The target was a STAS domain-containing protein from Streptomyces.

Target sequence: MRPLPDRAGWRAVGEITSATCPTWEQTLGQLTRRMNLPKEIVCHLEMSAVTFVDVAGASALAVAAQDLPAQRRIVIERPPATLPRLLDMFWPDLSVIEVVAR

Starting minibinder: GLSRKEQIKSAREAIKRSKKSGKINVEKMFKYLFEDDMLRIAAFAFLYYTDDEEEREELIDELKELAKKHGLEEDFEKFLEEVREELR

Predicted starting complex, target first:
Amino acid sequence: MRPLPDRAGWRAVGEITSATCPTWEQTLGQLTRRMNLPKEIVCHLEMSAVTFVDVAGASALAVAAQDLPAQRRIVIERPPATLPRLLDMFWPDLSVIEVVAR
Amino acid sequence: GLSRKEQIKSAREAIKRSKKSGKINVEKMFKYLFEDDMLRIAAFAFLYYTDDEEEREELIDELKELAKKHGLEEDFEKFLEEVREELR
């Protein structure tokens, strides 16, 4: 994971699966800690270099998003199509997540 | 790698940890069921490991109606056969 150079957030790379989930959860923890600060209403997660996301990865994101204060927004940029579809299926009420498609 | 049964079990546990309500989008579930293997595994995880048989049957009936409406009855019956085989 690398910080984005031009906006608040991180770039993710590779696979997000149950096998890599501890690293993913650490990144999500940093994101949520930053978004609890008064000035960090929007954070970006750029995912164009992510090749695969499974249910465990989507679940971890959903948990992090559900725990954010009101009016916060996570902008998910260019994820694999599987991720927004999993969110649509099982977490249709997560308004804090905005997806910008590939 | 992980067997299909292990993948389904892992997905079921992830959904249980993360869902705070039982609400799902059944129409989206049906739409995405045939689009890739991970979405199919997620559908199995919900149908296959639900604790409530009556709720599972109601969901299956709703999905059957959607399959009839969209002309996908054969594809959906094939999916249900895969679920039954996994239960054995």

Every structure and outcome described here came from a computational prediction of the interface, and none was measured in a laboratory.

## Round 1: S18G, I24V

Binder Ser18 hydrogen-bonded to target Ser59 and Gln66 and touched Trp91, while binder Ile24 rested on target Phe90. With S18G and I24V, predicted binding improved, and the pair entered the incumbent. Gly18 made backbone hydrogen bonds to Ser59, Gln66 and Trp91, and Val24 stayed on Phe90. Glycine may have let the first helix sit closer, though neither edit was tested alone.

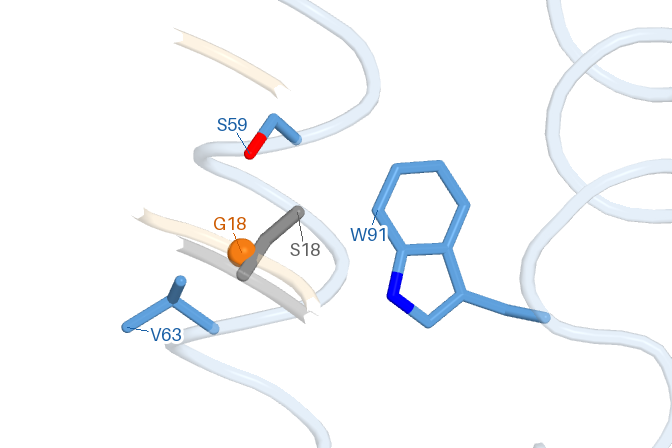
S18G beside target Ser59, Val63 and Trp91, with the old residue gray, the new orange and the target blue. These views use one predicted model apiece and draw its polar contacts as dashes; the text follows the consensus of the predictions, so the two can differ.

## Round 2: I15W, M29L

I15W enlarged an isoleucine lying against target Val55 and Phe90, and M29L replaced a methionine that grazed target Met89. Predicted binding was reduced. Trp15 also reached target Trp91 and Leu29 met Phe90, but binder Gly18 lost its hydrogen bonds, suggesting that the bulky indole propped the helix away.

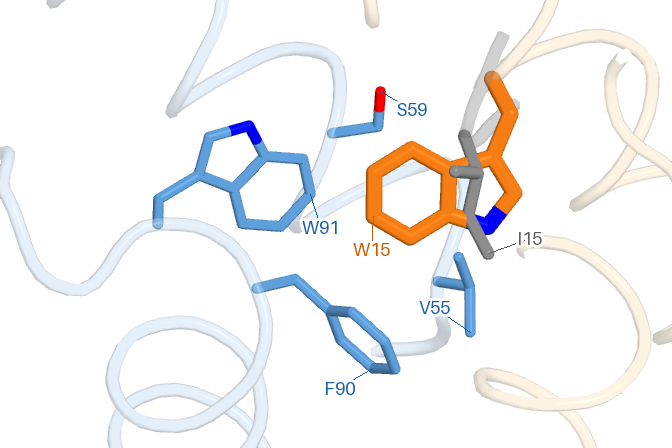
I15W among target Val55, Ser59, Phe90 and Trp91.

## Round 3: G18S, F46Y

G18S restored serine where glycine bonded to target Ser59, Gln66 and Trp91, and F46Y added a hydroxyl to a ring touching target Phe90. The pair reduced predicted binding. Tyr46 kept its contact, while the serine bonded only to Ser59 and leaned on Trp91. The missing backbone bonds were the likelier cost.

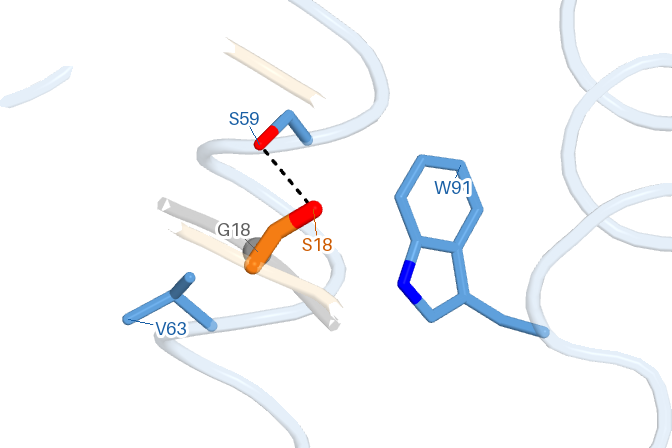
G18S with target Ser59, Val63 and Trp91.

## Round 4: G18N, K19R, Y32H

G18N replaced the same glycine, K19R a lysine bonded to the backbone of target Phe90, and Y32H a tyrosine lying on target Arg85 and Met89. Predicted binding was greatly reduced. Asn18 bonded to target Ser59 and touched Val63 but lacked glycine's backbone bonds, and Arg19 had no lasting partner. Those losses probably outweighed a hydrogen bond from His32 to target Asp88.

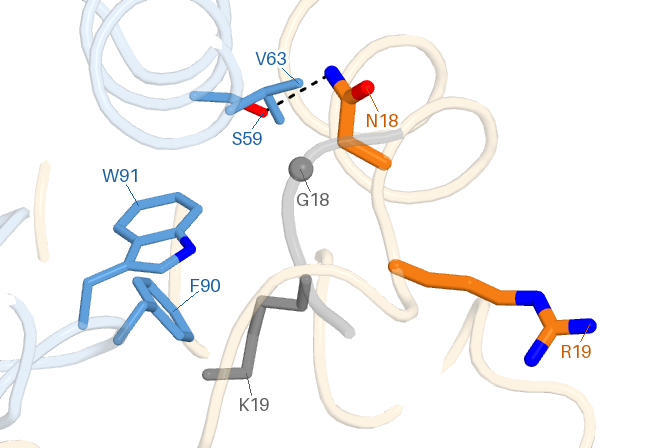
G18N and K19R near target Ser59, Val63, Phe90 and Trp91.

## Round 5: I15N, K20S, F46V

I15N and F46V altered two hydrophobic neighbors of target Phe90, while K20S replaced a lysine paired with target Asp67. A large reduction in predicted binding followed, and the binder could not be placed reliably. Thinning the nonpolar cover of Phe90 while removing a salt bridge may have been too much.

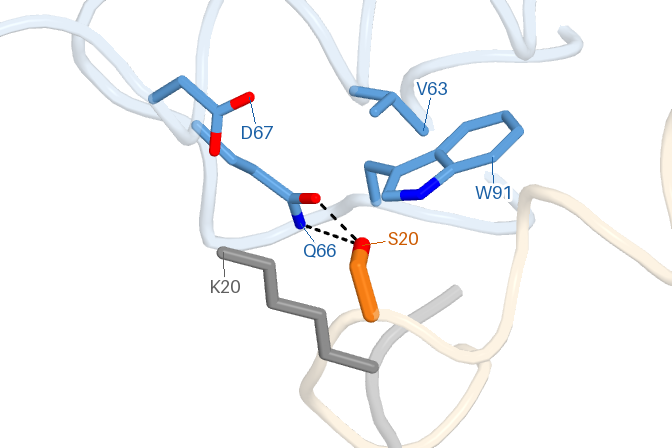
K20S with target Val63, Gln66, Asp67 and Trp91.

## Round 6: G18P, M38S

G18P replaced the hydrogen-bonding glycine, and M38S shortened a methionine spanning target Phe52, Asp54, Thr82 and Leu86. Predicted binding was reduced. Neither new residue held a stable contact, and the binder shifted, bringing its Leu2 and Gln7 onto Phe52. Proline lacks a backbone hydrogen-bond donor, and serine was presumably too small to fill methionine's place.

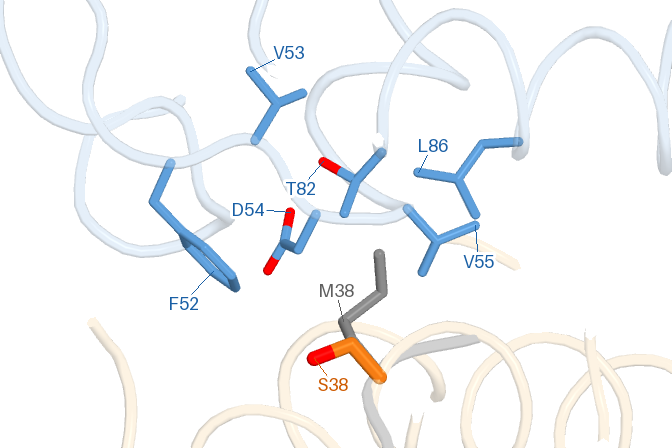
M38S facing target Phe52, Asp54, Thr82 and Leu86.

## Round 7: K23L, Y32E, L39H

K23L removed the charge paired with target Asp93. Y32E and L39H changed residues that shared target Arg85 and touched Met89 and Leu86, respectively. Together they sharply reduced predicted binding, leaving no dependable arrangement of the complex. Both the missing charge and the added polarity over a largely hydrophobic surface were plausible causes.

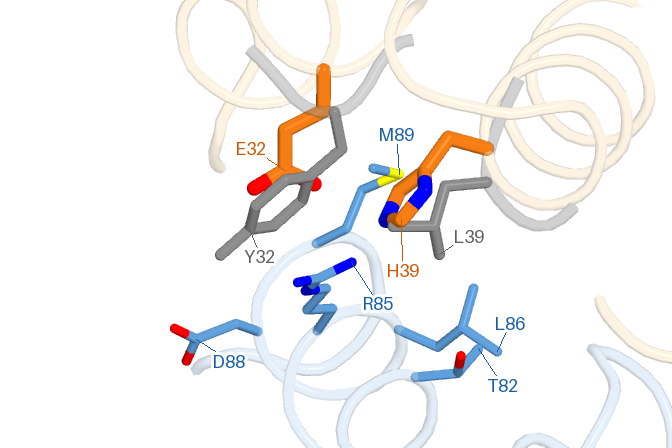
L39H and Y32E near target Arg85, Leu86, Asp88 and Met89.

## Round 8: A11L, K20L

Binder Ala11 touched target Val55, and binder Lys20 engaged target Gln66 and Asp67. Making both leucine, through A11L and K20L, reduced predicted binding. Leu11 remained on Val55, but Leu20 turned to target Phe90 and Trp91. This apparently disturbed the binder's loop, where Lys19 lost its hydrogen bond to Phe90 and Lys23 its salt bridge.

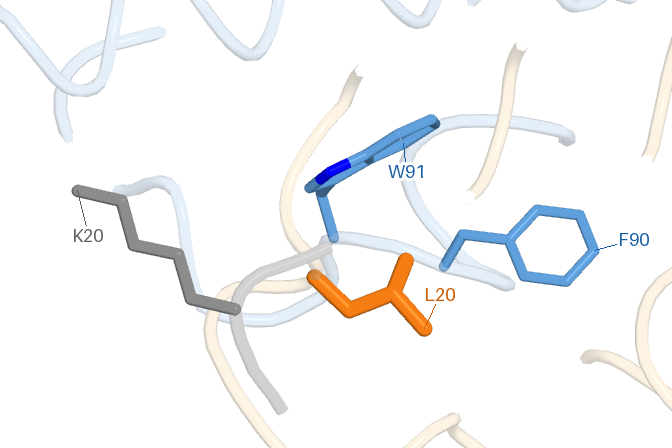
K20L by target Phe90 and Trp91, with the old binder laid onto the new pose.

## Round 9: N25Y, Y32G

N25Y changed an asparagine bonded backbone to backbone with target Met89, and Y32G removed the ring covering target Arg85 and Met89. Predicted binding was much reduced. Tyr25 preserved the backbone bond, whereas Gly32 only brushed Met89, making the lost ring the more probable cause.

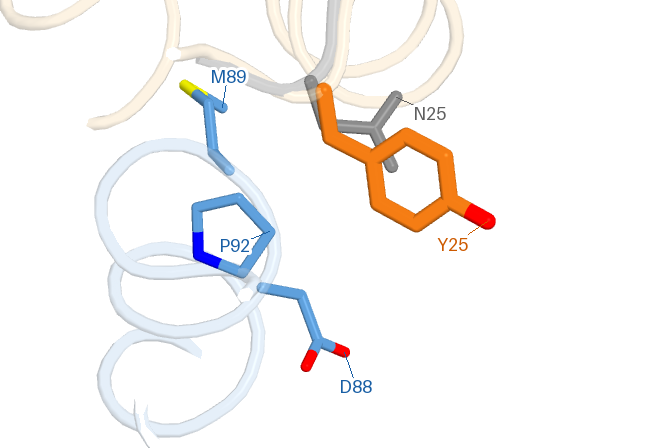
N25Y beside target Asp88, Met89 and Pro92.

## Round 10: A14M, Y32L

A14M lengthened an alanine tucked against target Val55 and Ala56, and Y32L replaced the tyrosine on target Arg85 and Met89. The reduction in predicted binding was large, and no trustworthy pose emerged. Methionine may have crowded a tight contact, but its effect could not be separated from the tyrosine's loss.

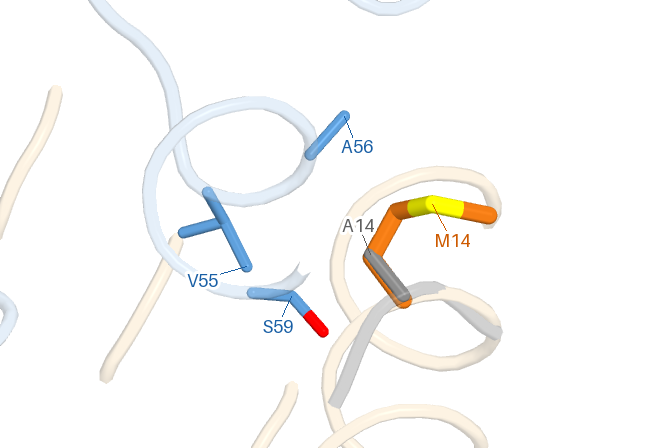
A14M with target Val55, Ala56 and Ser59.

## Round 11: S10V, K19Q, A43V

S10V and A43V changed residues at the margin, the first near target Ser18 and the second near Met89 and Phe90. K19Q replaced the lysine that bonded to target Phe90 and touched Trp91. Predicted binding improved, and all three edits were carried forward. Gln19 kept the hydrogen bond and the valines stayed marginal, while binder Met29 gained contact with Phe90 and binder Leu39 with Met89. The edited residues' own contacts did not explain the gain, which may have come from subtle repacking.

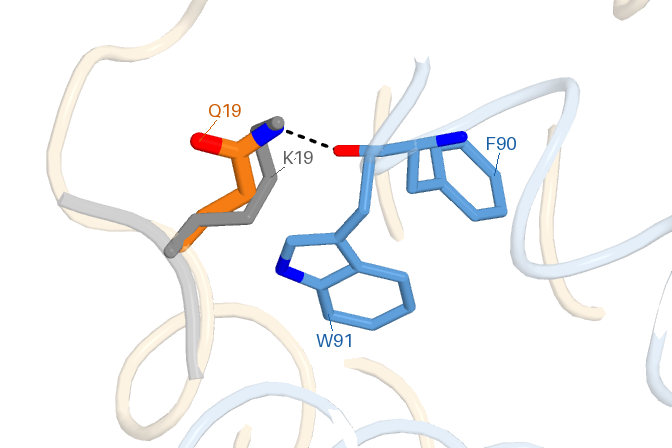
K19Q next to target Phe90 and Trp91.

## Round 12: K28Y, L39H, A42L

K28Y replaced a lysine paired with target Asp88, L39H a leucine on target Arg85, Leu86 and Met89, and A42L an alanine on target Phe90. Predicted binding was strongly reduced. Tyr28 kept its packing without the salt bridge, and His39 held only Met89. Leu42 reached target Val55 and Leu86, but other binder residues lost contacts, perhaps through crowding.

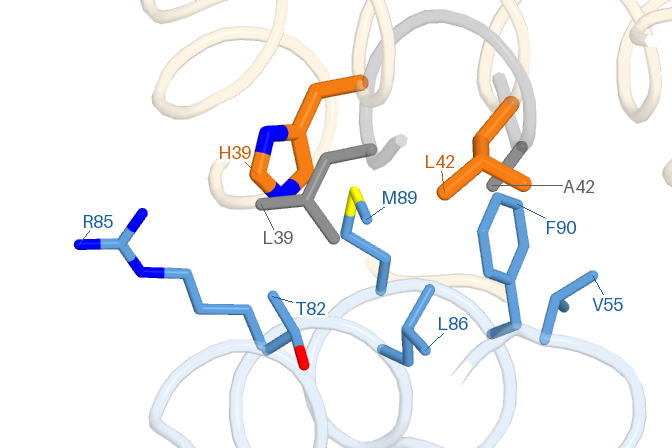
A42L and L39H among target Val55, Arg85, Leu86, Met89 and Phe90.

## Round 13: I15L, D36N

Binder Ile15 lay on target Val55, and binder Asp36 skimmed target Thr82. I15L with D36N greatly reduced predicted binding, and the binder's placement became uncertain. The contacts offered no explanation, although the aspartate might have steadied the loop leading into the third helix.

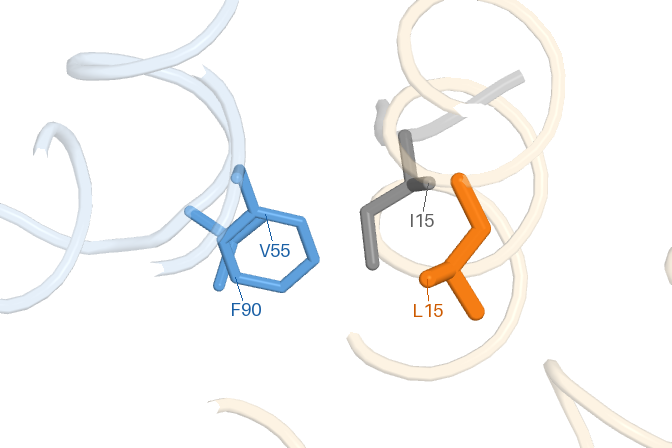
I15L with target Val55 and Phe90.

## Round 14: F46Y, L59V

F46Y revisited the ring on target Phe90, and L59V shortened a fourth-helix leucine with no persistent target contact. Predicted binding was essentially unchanged, so the incumbent stood. Tyr46 still met Phe90 and Val59 remained uninvolved, suggesting that the hydroxyl was tolerated.

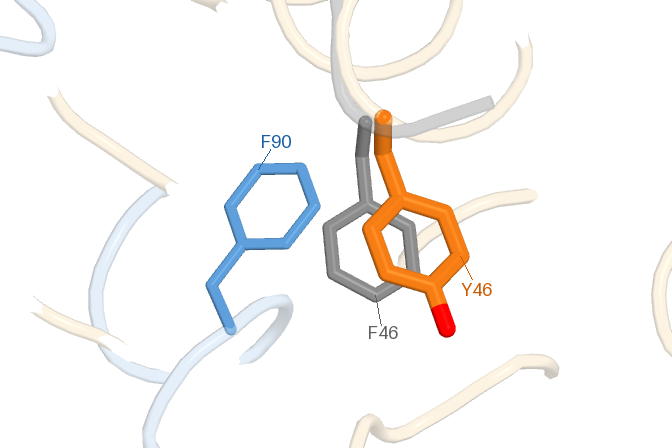
F46Y beside target Phe90.

## Round 15: R17K, F46I

R17K exchanged an arginine in glancing contact with target Ser59 and Val63, and F46I removed the ring against target Phe90. These edits reduced predicted binding severely, with no well-defined complex. As in round 5, a branched aliphatic residue may have been a poor substitute for the aromatic one, though other edits accompanied it both times.

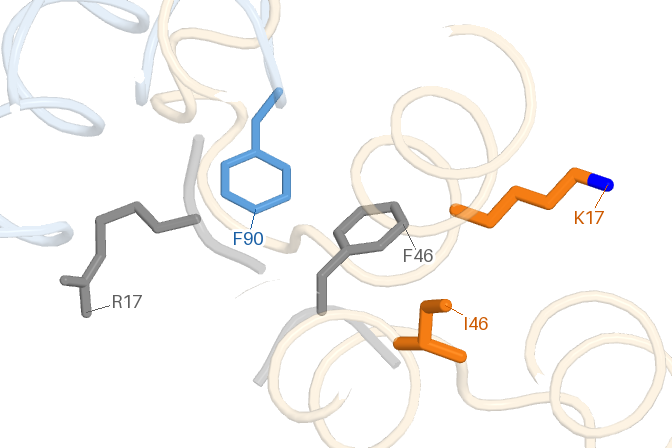
R17K and F46I with target Phe90, the variant laid onto the earlier design's pose.

## Round 16: I15L, F46Y

I15L, at the contact with target Val55, was combined with F46Y, at the contact with target Phe90. Predicted binding improved, and this design became the incumbent. Leu15 touched both target residues, and Tyr46 stayed on Phe90. Leucine's different branching may have bridged the patch better, which cast suspicion on D36N in round 13, although the two present edits could have depended on each other.

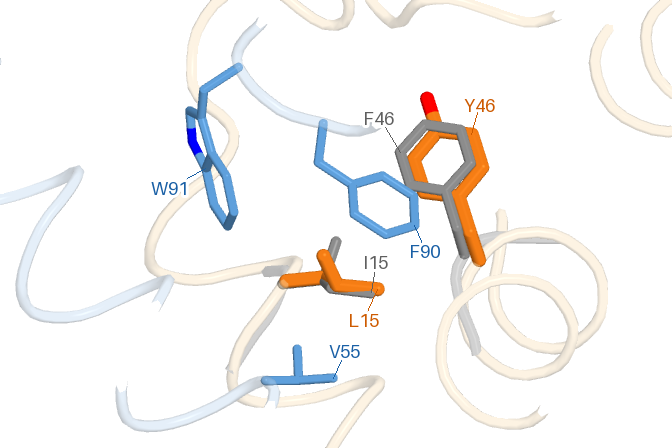
I15L and F46Y near target Val55, Phe90 and Trp91.

## Round 17: L15Y, G18H, Y32K

L15Y enlarged the leucine on target Val55 and Phe90, G18H replaced the backbone-bonded glycine, and Y32K replaced the tyrosine engaging target Arg85, Asp88 and Met89. Predicted binding was greatly reduced, and the pose was unreliable. Bulk on the first helix probably obstructed its approach, and lysine may have repelled Arg85.

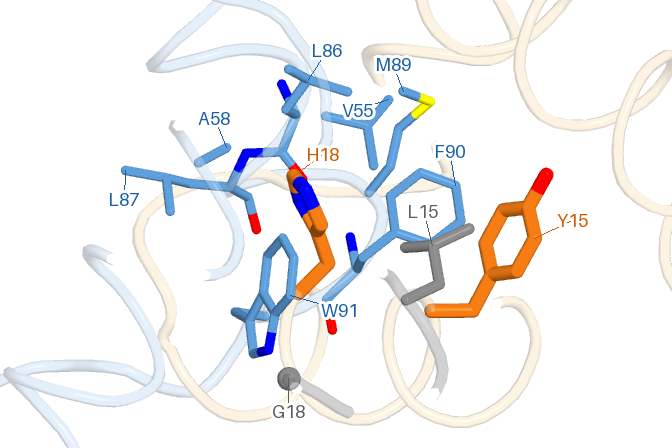
G18H and L15Y with target Val55, Leu86, Phe90 and Trp91, the variant laid onto the earlier design's pose.

## Round 18: R17H, V24S, D36L

R17H and D36L changed residues that scarcely reached the target, near its Ser59 and Thr82 respectively, while V24S replaced a valine on target Phe90. The result was a steep reduction in predicted binding, without a credible docked position. Serine may have uncovered Phe90, and the binder's Asp36 may again have mattered for structural reasons.

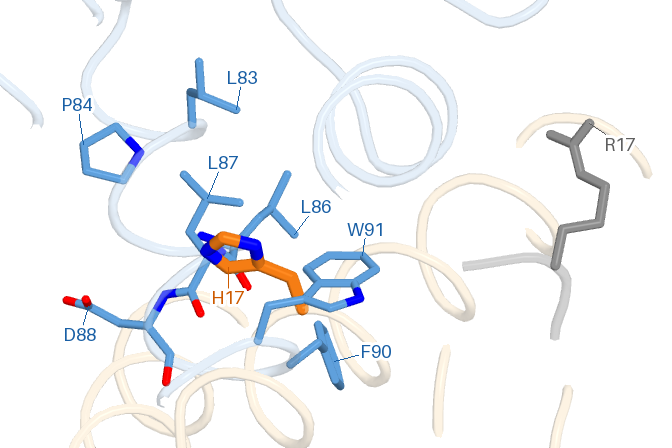
R17H with target Leu86, Asp88, Phe90 and Trp91, the variant laid onto the earlier design's pose.

## The resulting design

The best design came from round 16 and carried S10V, I15L, S18G, K19Q, I24V, A43V and F46Y. Its predicted binding was greatly improved over the start, and its interface was modelled with confidence.

Final sequence: GLSRKEQIKVAREALKRGQKSGKVNVEKMFKYLFEDDMLRIAVFAYLYYTDDEEEREELIDELKELAKKHGLEEDFEKFLEEVREELR

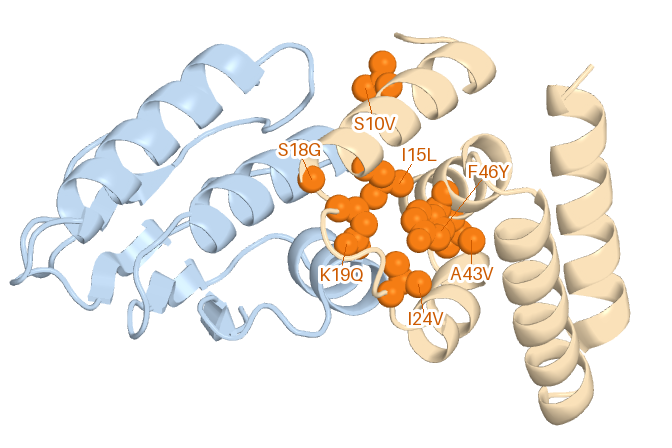
The final complex, with the target pale blue, the binder pale orange and the side chains that differ from the start as orange spheres.

The predictions favored a hydrophobic enclosure for target Phe90, built from binder Leu15, Val24, Met29, Ala42 and an aromatic ring at position 46. They also favored small residues along the binder's first helix: Ala11 and Ala14 against target Val55, and Gly18 for backbone bonds to target Ser59, Gln66 and Trp91. Binder Tyr32, Met38 and Leu39 supplied large packing surfaces for the target helix bearing Arg85, Leu86 and Met89.

Around this core, binder Gln19 and Asn25 bonded to the target's backbone, and binder Lys20, Lys23, Lys28 and Glu35 paired with target Asp67, Asp93, Asp88 and Arg85, respectively. Although edits always came in combination, the predictions disfavored designs that added bulk at binder positions 11, 14, 15, 18 or 42, made hydrophobic contacts polar, removed the salt-bridging lysines, or replaced Tyr32 or Asp36.